Tuning an antibody Fv against YjcF

The target is YjcF, a putative N-acetyltransferase from Bacillota. The site lies toward its C-terminal end, where a helix and the loop after it sit beside the last strand of the chain. Every statement about binding here rests on assessments of computed structures, and neither the structures nor the outcomes are measured.

Target sequence: MITKIYMESLPKDAKVIRKAVFMEEQGFKNEFDEIDDEAAHIVIYNEKELPIATCRVFRDTQIDSYCIGRLAVLKEYRGKNIGAYVINEAEKYVFEKGGHRVDLHAQCRVSSFYQKLGFSQYGGVDDDEGCPHIWMRKLI

Starting Fv: VH: QVQLVQSGAEVKKPGSSVKVSCKASGYTFTKHPIHWVRQAPGQGLEWIGVININLGKSAYNQKFKGRATITADKSTSTAYMELSSLRSEDTAVYYCARLLLIPDEDVRVLDVWGQGTLVTVSS VL: QIQLTQSPSSLSASVGDRVTITCSASSSVDDIYWYQQKPGKAPKAWIYKTSNLASGVPSRFSGSGSGTDYTLTISSLQPEDFATYYCQQFSGYPLTFGGGTKVEIK

Modelled complex:
């Protein structure tokens, strides 16, 4: 697998994956926002150079931490630890930037995935477009 | 029992290199970074750098740019710090320290230190 | 980089005295960490996240502060407390320590 990190804007490859996963599959309506203009976008490519997974990483000044968002793996590539691989690449990126902590706002139904990767829940459950979410963090 | 045990004291000539080892025991080596800190005689503490063993990434104080290399061997639970192009002002006690990470409580602390390794640089 | 200035650099005090050590940061930090070091020994974690005592640290020690100004206080100095105390920050690389405060017997 090949990792590419895009710093200046949301790449087409990430946009296509996020549309497929969050909008078409999950039904979210407000997928793209201004954070996309400042975030680092991580895209994972398979051996055929096809984009198969993505996330974004940005510095959240309110929590004074790096935040991972928009983790998406194309349906046909799930169950192969690719989500874990994307998170590991994001952690490396944050570490190289001098960050000591990685935060994310996870859908409650997938919190166990992040727990297995060493993230711990903090704060309470909240709602994001009708979907229960929790904040989680990992120290690096 | 969490322990960090360092290699013994060394006497080096200017321009040479030193590699200090730090063997960890009593915990999961890959879950907690190892930091390196030095202390010149009669002086304070100075951070050299860190390795995140799980990520396989190191970061350095820019003061040591190009001279310090921090590595780890997962199979022996041992971290290493190598300092090259030694000068007399590099004479110091070199410490490794475990960065304890407790995400539940947002705790980061250099909780366990090695005993220190004296490196003397003299002609 | 974030510079930490400790004050005083040294002090002499008698057993039973109240001792206060300050640590000032050049820019705001989330928390300050304190280490105790005795001659010939490695530093020991003493206070973490500004006010939390490390395991085995006597309750006569306390830490406080926010932003740029932090303190370590010993309410009634004991013979085993004579050491050098260092503050440290985790808010950014490079990690930095204060210059130390040496607490000596009067």
């Amino acid at each position: 697998m090949i990792t590419k990190i895009y710093m200046e804007s949301l790449p087409k490859d990430a946009k296509v994956i996020r549309k497929a996963v969050f909008m078409e599959e999950q039904g979210f309506k407000n997928e793209f926002d201004e954070i996309d203009d400042e975030a680092a976008h991580i895209v994972i490519y398979n051996e055929k150079e096809l984009p198969i997974a993505t996330c974004r990483v940005f510095r959240d000044t309110q929590i004074d931490s790096y935040c991972i968002g928009r983790l998406a793996v194309l349906k046909e590539y799930r169950g192969k630890n690719i989500g874990a691989y994307v998170i590991n690449e994001a952690e490396k990126y944050v570490f190289e930037k001098g960050g000591h902590r990685v935060d994310l706002h996870a859908q409650c139904r997938v919190s166990s995935f992040y727990q297995k990767l060493g993230f711990s829940q903090y704060g309470g459950v909240d709602d994001d477009e009708g979907c229960p979410h929790i904040w989680m963090r990992k120290l690096i | 029992q969490v322990q960090l045990v360092q290699s013994g004291a060394e006497v080096k000539k200017p321009g040479s290199s030193v590699k200090v080892s730090c063997k960890a025991s009593g915990y999961t080596f890959t879950k907690h970074p190892i930091h390196w800190v030095r202390q010149a005689p009669g002086q304070g503490l100075e951070w050299i750098g860190v390795i995140n063993i799980n990520l396989g990434k190191s970061a350095y104080n820019q003061k040591f740019k190009g001279r310090a290399t921090i590595t780890a061997d997962k199979s022996t639970s041992t971290a290493y710090m190598e300092l090259s192009s030694l000068r007399s002002e590099d004479t110091a006690v070199y410490y490794c320290a475990r960065l304890l990470l407790i995400p539940d409580e947002d705790v980061r602390v250099l909780d366990v230190w090695g005993q220190g390794t004296l490196v003397t640089v003299s002609s | 980089q974030i510079q930490l200035t400790q004050s005083p650099s040294s002090l002499s005090a008698s057993v039973g005295d109240r001792v206060t050590i300050t640590c000032s940061a050049s820019s705001s930090v989330d928390d300050i960490y304190w280490y105790q070091q005795k001659p010939g020994k490695a530093p020991k974690a003493w206070i973490y996240k500004t006010s939390n005592l490390a395991s085995g640290v006597p309750s006569r020690f306390s830490g406080s502060g926010s932003g740029t100004d932090y303190t370590l206080t010993i309410s009634s100095l004991q013979p085993e407390d004579f050491a050098t105390y260092y503050c440290q920050q985790f808010s950014g690389y490079p990690l930095t320590f204060g210059g130390g405060t040496k607490v000596e017997i009067k």

H: and L: mark the antibody's heavy and light chains, each numbered sequentially, and target residues have no prefix. At the start, CDR-H2 surrounds Phe95 on the helix, CDR-H3 lies along Arg137 to Ile140 and reaches Arg101, and CDR-L3 meets the loop at Gly98 and His100. Each mutant is made from, and compared with, the best design so far, called the incumbent.

1. H:Leu101Val with L:Phe90Ile gives a large predicted loss. In the incumbent, H:Leu101 rests against Leu139 and Ile140, and L:Phe90 hydrogen-bonds through its backbone to His100. Two smaller, beta-branched side chains might loosen this arrangement, but the mutant cannot be placed reliably on the target, so its contacts are unknown.

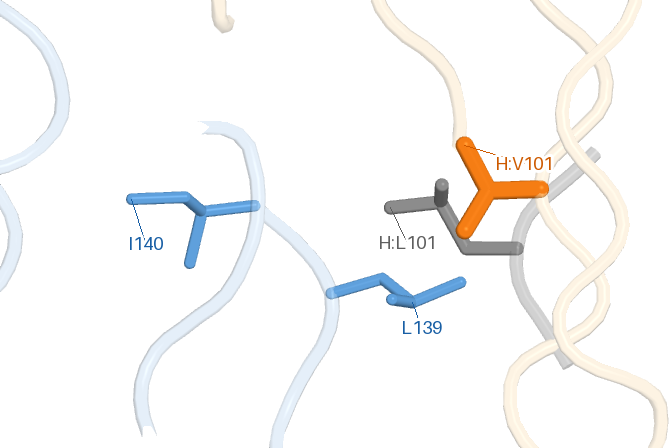
H:Leu101Val beside Leu139 and Ile140, with the old side chain gray, the new one orange and target residues blue. Throughout, dashed lines are the polar contacts of just the one model drawn; some don't hold up in repeat predictions, and the text doesn't count them.

2. H:Arg108Ser plus L:Phe90His scores about level with the incumbent and is not kept. Serine gives up most of the arginine's contact with His100, while L:His90 retains the backbone hydrogen bond and adds packing against that same residue. The two effects may cancel.

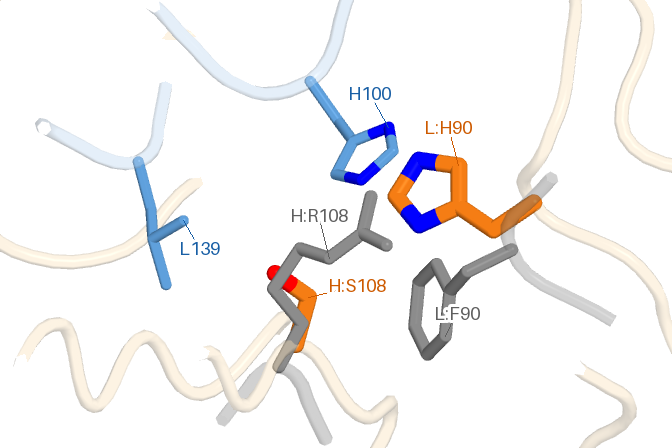
H:Arg108Ser and L:Phe90His with target His100 and Leu139.

3. The pair H:Ser58Gly and H:Leu101Trp is predicted to bind far more weakly. H:Ser58 only brushes Phe95, whereas H:Leu101 sits on Leu139 and Ile140. An indole may be too large there, or glycine may make CDR-H2 too flexible, but no trustworthy pose emerges to tell these apart.

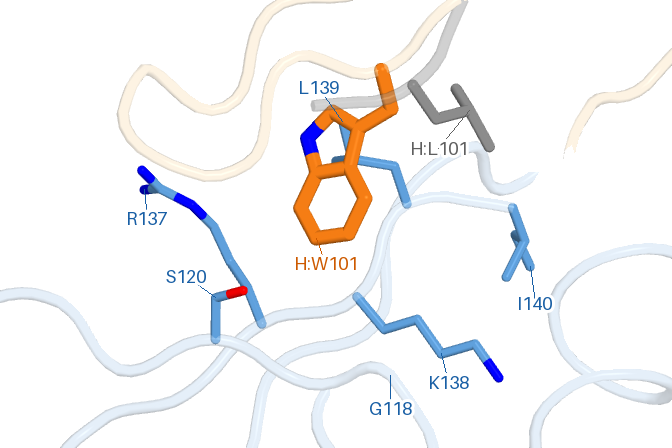
H:Leu101Trp laid onto the earlier pose, among Gly118, Ser120 and Arg137 to Ile140.

4. Combining H:Ile102Leu and L:Phe90Tyr is expected to reduce affinity. Either residue at H:102 just grazes Leu139, and the tyrosine keeps the backbone hydrogen bond to His100. Both replacements are conservative, and the contacts do not explain the loss.

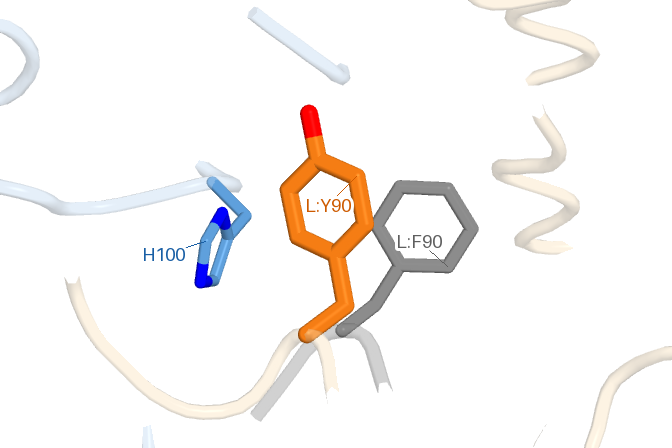
L:Phe90Tyr next to target His100.

5. H:Asn54Tyr with H:Val107Ile is predicted to bind more tightly. The asparagine only skims Lys138, while the longer tyrosine also reaches lightly to Asn88 and Glu91. Neighbouring H:Leu55 gains contact with Ile140, and H:107 stays at the fringe of Leu139. Fuller coverage between helix and strand may be the benefit, though neither replacement is isolated. Both enter the incumbent.

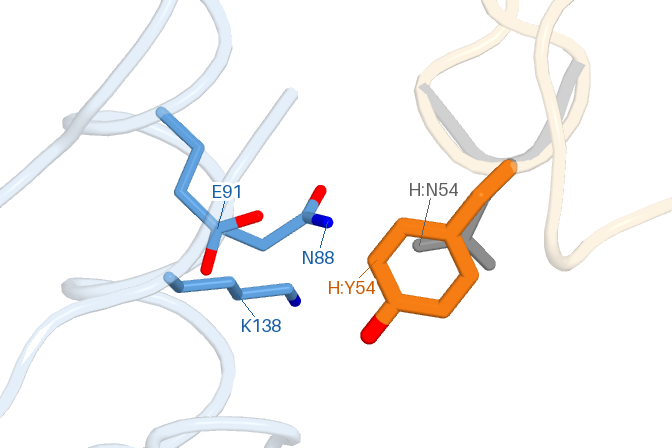
H:Asn54Tyr near Asn88, Glu91 and Lys138.

6. Together, H:Leu101Ala, H:Ile102Leu, H:Asp104Asn and H:Asp106Asn score far below the incumbent. Alanine removes most of the side chain that covers Leu139 and Ile140. The asparagines neutralize H:Asp104, which hydrogen-bonds to Ser120, and H:Asp106, which forms a salt bridge with Arg101. CDR-H3 plausibly loses too much packing and charge at once, although the model offers no dependable complex to inspect.

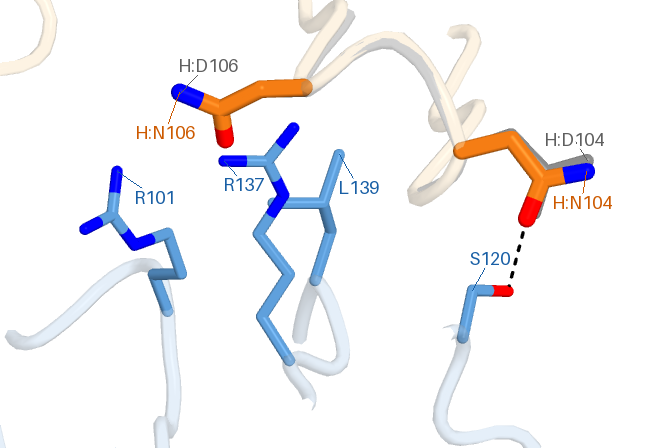
H:Asp106Asn and H:Asp104Asn with Arg101, Ser120, Arg137 and Leu139.

7. The set H:Leu55Tyr, H:Asp104Met, H:Ile107Leu and L:Leu95Arg is predicted to weaken binding. H:Tyr55 gains Asn88 and a hydrogen bond to Glu91 but leaves Phe95. Methionine keeps the backbone bond to Arg137 and drops the bond to Ser120, while H:107 remains marginal. L:Arg95 bonds to the Gly98 backbone, and L:Asp30 to His100. These new bonds may fail to offset the lost Phe95 packing and a new approach of H:Arg108 to the similarly charged Arg101.

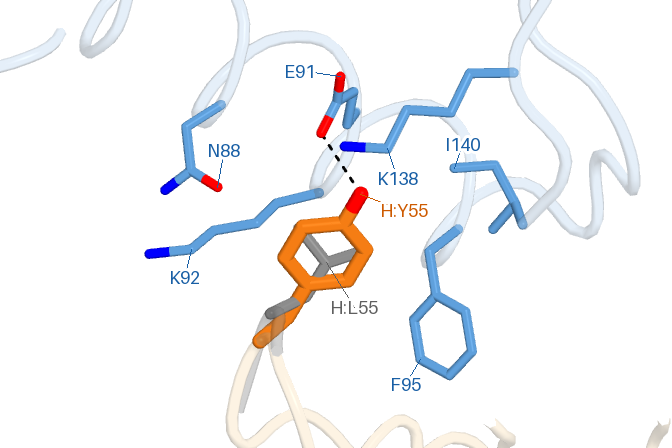
H:Leu55Tyr amid Asn88, Glu91, Lys92, Phe95, Lys138 and Ile140.

8. H:Lys57Phe plus H:Leu101Val is expected to reduce affinity sharply. The lysine lies across Lys92 and Phe95 and pairs with Glu96, which phenylalanine cannot do, and valine has less reach toward Leu139 and Ile140. As with mutant 1, the binding mode is unresolved. The shared valine is a suspect, but neither mutant tests it alone.

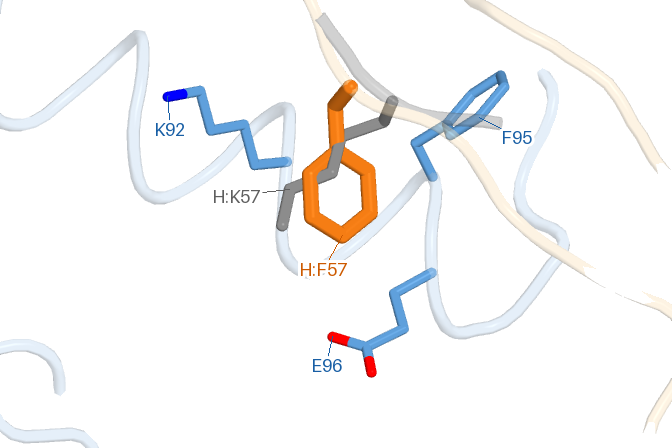
H:Lys57Phe beside Lys92, Phe95 and Glu96.

9. H:Lys57Leu and L:Tyr93Leu bring a predicted gain. H:Leu57 forfeits the salt bridge yet packs against Lys92, Phe95 and Glu96, suggesting that aliphatic contact with the helix matters more here than charge. L:Leu93 only brushes Gly98, where tyrosine leans on both Gly98 and His100, so its contacts show no obvious benefit. The pair is carried forward.

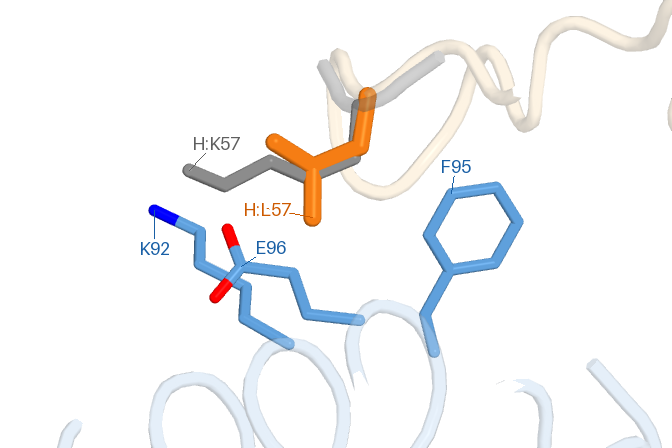
H:Lys57Leu beside Lys92, Phe95 and Glu96.

10. A mutant with H:Ser58Ala, H:Asp104Ser, H:Glu105Gln and L:Pro94Thr is expected to enhance affinity. H:Ser104 keeps the backbone bond to Arg137 without the Ser120 bond, H:58 and H:105 stay peripheral, and H:Pro103 loses packing on Ser120 and Leu139. L:94 makes no lasting target contact, but its neighbour L:Leu93 now settles against Phe95 and Gly99 and forms a backbone-to-backbone hydrogen bond with Gly98. Removing the proline may let CDR-L3 adjust, though the credit cannot be divided. All four join the incumbent.

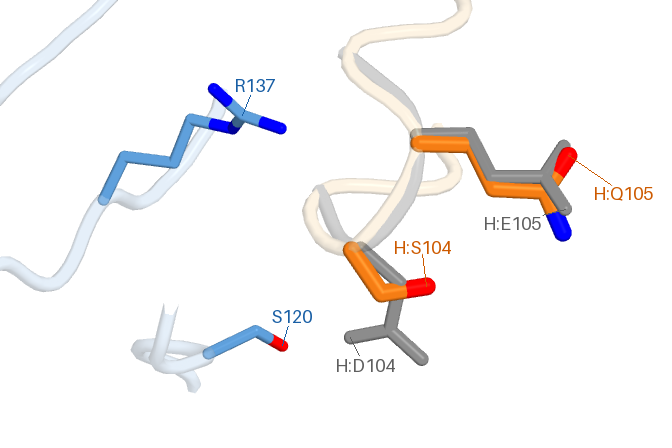
H:Asp104Ser and H:Glu105Gln with Ser120 and Arg137.

11. H:Pro33Glu with H:Asp106Arg produces a large predicted loss. Reversing the charge at H:106 trades the Arg101 salt bridge for one with Asp64, and H:Glu33 bonds to His100 where proline only grazes Ile140. The Fv shifts, taking H:Ala59 off Phe95 and H:Leu101 off Leu139 and Ile140. The new contacts apparently make a poor substitute for the original seating.

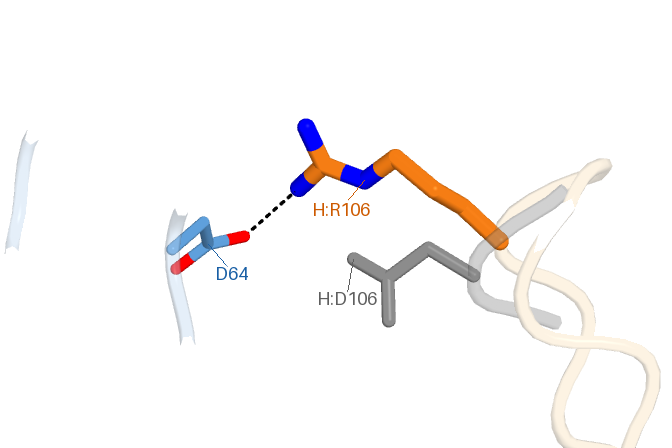
H:Asp106Arg and target Asp64, with the old binder laid onto the new pose.

12. With H:Leu55Gln and L:Asp30Tyr, the Fv is predicted to bind more weakly. Glutamine keeps Lys92 and hydrogen-bonds to Asn88, but lacks the leucine's packing on Glu91 and Phe95. L:Tyr30 looks helpful, replacing a repulsion from Asp64 with packing and bonding to the Thr61 backbone. That makes the lost nonpolar contact at H:55 the likelier cause.

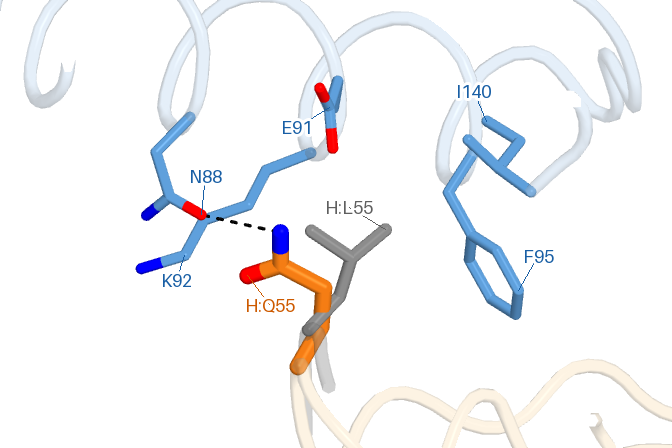
H:Leu55Gln among Asn88, Glu91, Lys92, Phe95 and Ile140.

13. H:Asp106Trp plus H:Arg108Thr scores far below the incumbent. Tryptophan covers Arg101, Arg137 and Leu139 but cannot form a salt bridge, and threonine falls short of His100. H:Pro103 and H:Ser104 also lose their backbone bonds to Arg137, so the added bulk seems no replacement for the loop's polar anchoring.

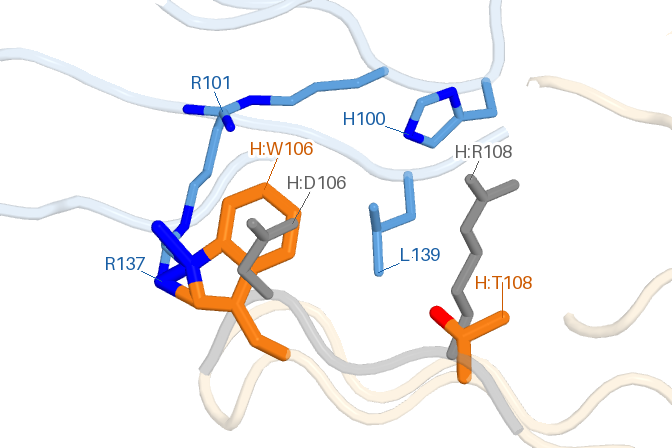
H:Asp106Trp and H:Arg108Thr with His100, Arg101, Arg137 and Leu139.

14. The reversion H:Tyr54Asn, together with H:Leu101Thr, leaves predicted binding about unchanged. H:54 touches the target only lightly either way. Threonine holds Leu139 but not Ile140, H:Ser104 loses its Arg137 bond, and H:Pro103 regains Leu139, perhaps in compensation. Since threonine is shaped like valine, size alone is unlikely to explain mutants 1 and 8. The incumbent stays.

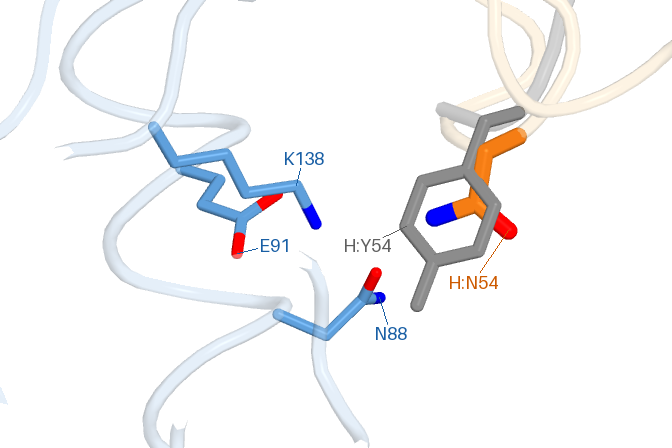
H:Tyr54Asn near Asn88, Glu91 and Lys138.

15. H:Leu101Phe and L:Leu93Asn score on a par with the incumbent and are not adopted. Phenylalanine covers Leu139 and Ile140 as leucine does. L:Asn93 exchanges packing on Gly99 and His100 for hydrogen bonds to the Phe95 and Gly99 backbones, while preserving the main-chain bond with Gly98. The accessible backbone of this glycine turn may suit a small polar residue equally well.

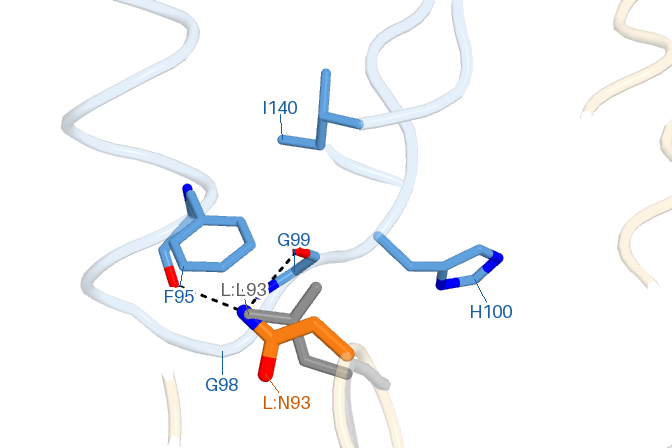
L:Leu93Asn with Phe95, Gly98, Gly99, His100 and Ile140.

16. Introducing H:Asn52Phe, H:Leu55Tyr, H:Asp106Glu and L:Gly92Leu is predicted to weaken binding greatly. Every replacement adds size: H:52 and H:55 already touch Phe95, H:106 pairs with Arg101, and L:92 skims Gly98 and His100. Crowding is a reasonable guess, but the mutant's placement is too uncertain to confirm it.

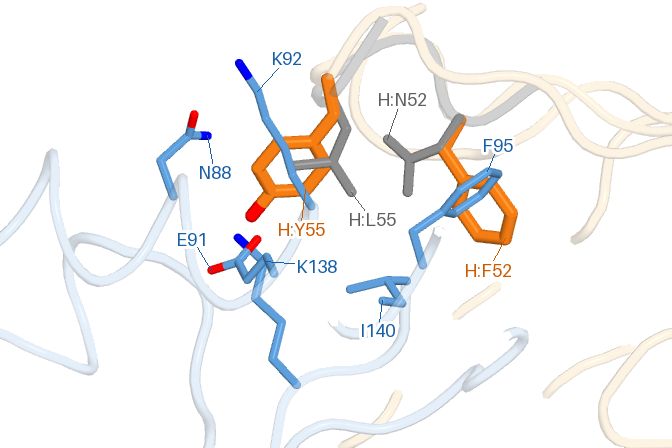
H:Leu55Tyr and H:Asn52Phe laid onto the earlier pose, near Asn88, Glu91, Lys92, Phe95, Lys138 and Ile140.

17. The combination H:Ala58Thr, H:Asp106Glu, H:Arg108Leu and L:Leu93Tyr gives a large predicted loss. Glutamate forms salt bridges with both Arg101 and Arg137, H:Leu108 keeps His100 and adds Leu139, and H:58 remains marginal. L:Tyr93 retains Phe95 and the Gly98 bond but loses packing on Gly99 and His100. These contacts do not account for so large a drop, and an extra salt bridge clearly guarantees nothing.

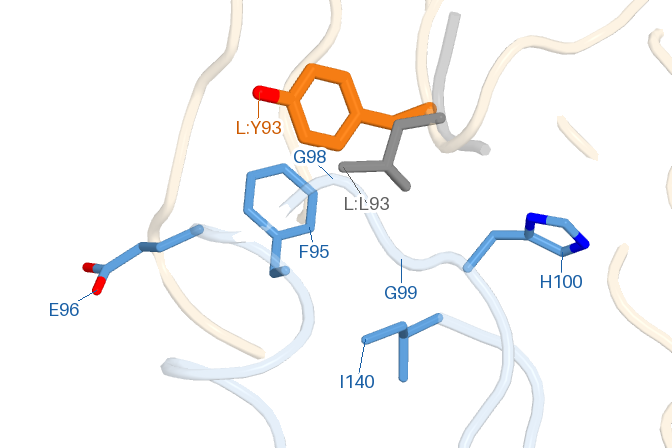
L:Leu93Tyr with Phe95, Glu96, Gly98, Gly99, His100 and Ile140.

The best design overall is mutant 10, which has a confidently modelled interface and is predicted to bind far more tightly than the start. It carries H:Asn54Tyr, H:Lys57Leu, H:Ser58Ala, H:Asp104Ser, H:Glu105Gln, H:Val107Ile, L:Tyr93Leu and L:Pro94Thr.

Its sequence: VH: QVQLVQSGAEVKKPGSSVKVSCKASGYTFTKHPIHWVRQAPGQGLEWIGVINIYLGLAAYNQKFKGRATITADKSTSTAYMELSSLRSEDTAVYYCARLLLIPSQDIRVLDVWGQGTLVTVSS VL: QIQLTQSPSSLSASVGDRVTITCSASSSVDDIYWYQQKPGKAPKAWIYKTSNLASGVPSRFSGSGSGTDYTLTISSLQPEDFATYYCQQFSGLTLTFGGGTKVEIK

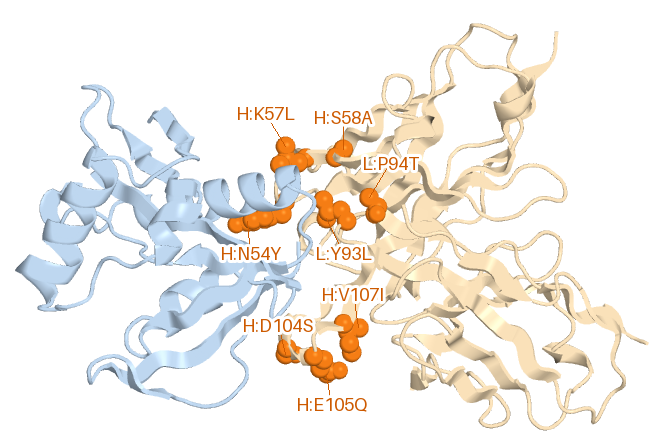
The whole final complex, with the target pale blue, the binder pale orange and side chains that differ from the start as orange spheres.

So what does YjcF want from a binder? Replacements always come in groups here, so each preference is an inference. On the helix, the predictions favor a compact, mostly aliphatic collar around Phe95, made of H:Leu55, H:Leu57, H:Ala59 and H:Asn52. The salt bridge to Glu96 appears dispensable, whereas mutants that trade Phe95 packing at H:55 for a hydrogen bond score below their incumbent. At the adjoining turn, they favor a backbone bond from L:93 to Gly98, with leucine or asparagine there and threonine following at L:94.

In CDR-H3, the predictions favor aspartate at H:106 facing Arg101, backed by main-chain bonds to Arg137 from H:103 and H:104, where serine suffices. Every mutant that replaces the H:106 aspartate, even with glutamate, shows a large predicted loss. H:101 should cover Leu139: leucine, phenylalanine and threonine all appear acceptable, while alanine, valine and tryptophan occur only in mutants that fare very poorly. The main things to avoid are disturbing H:106, enlarging several contact residues at once, and buying new polar contacts at the cost of the packing on Phe95 and Leu139.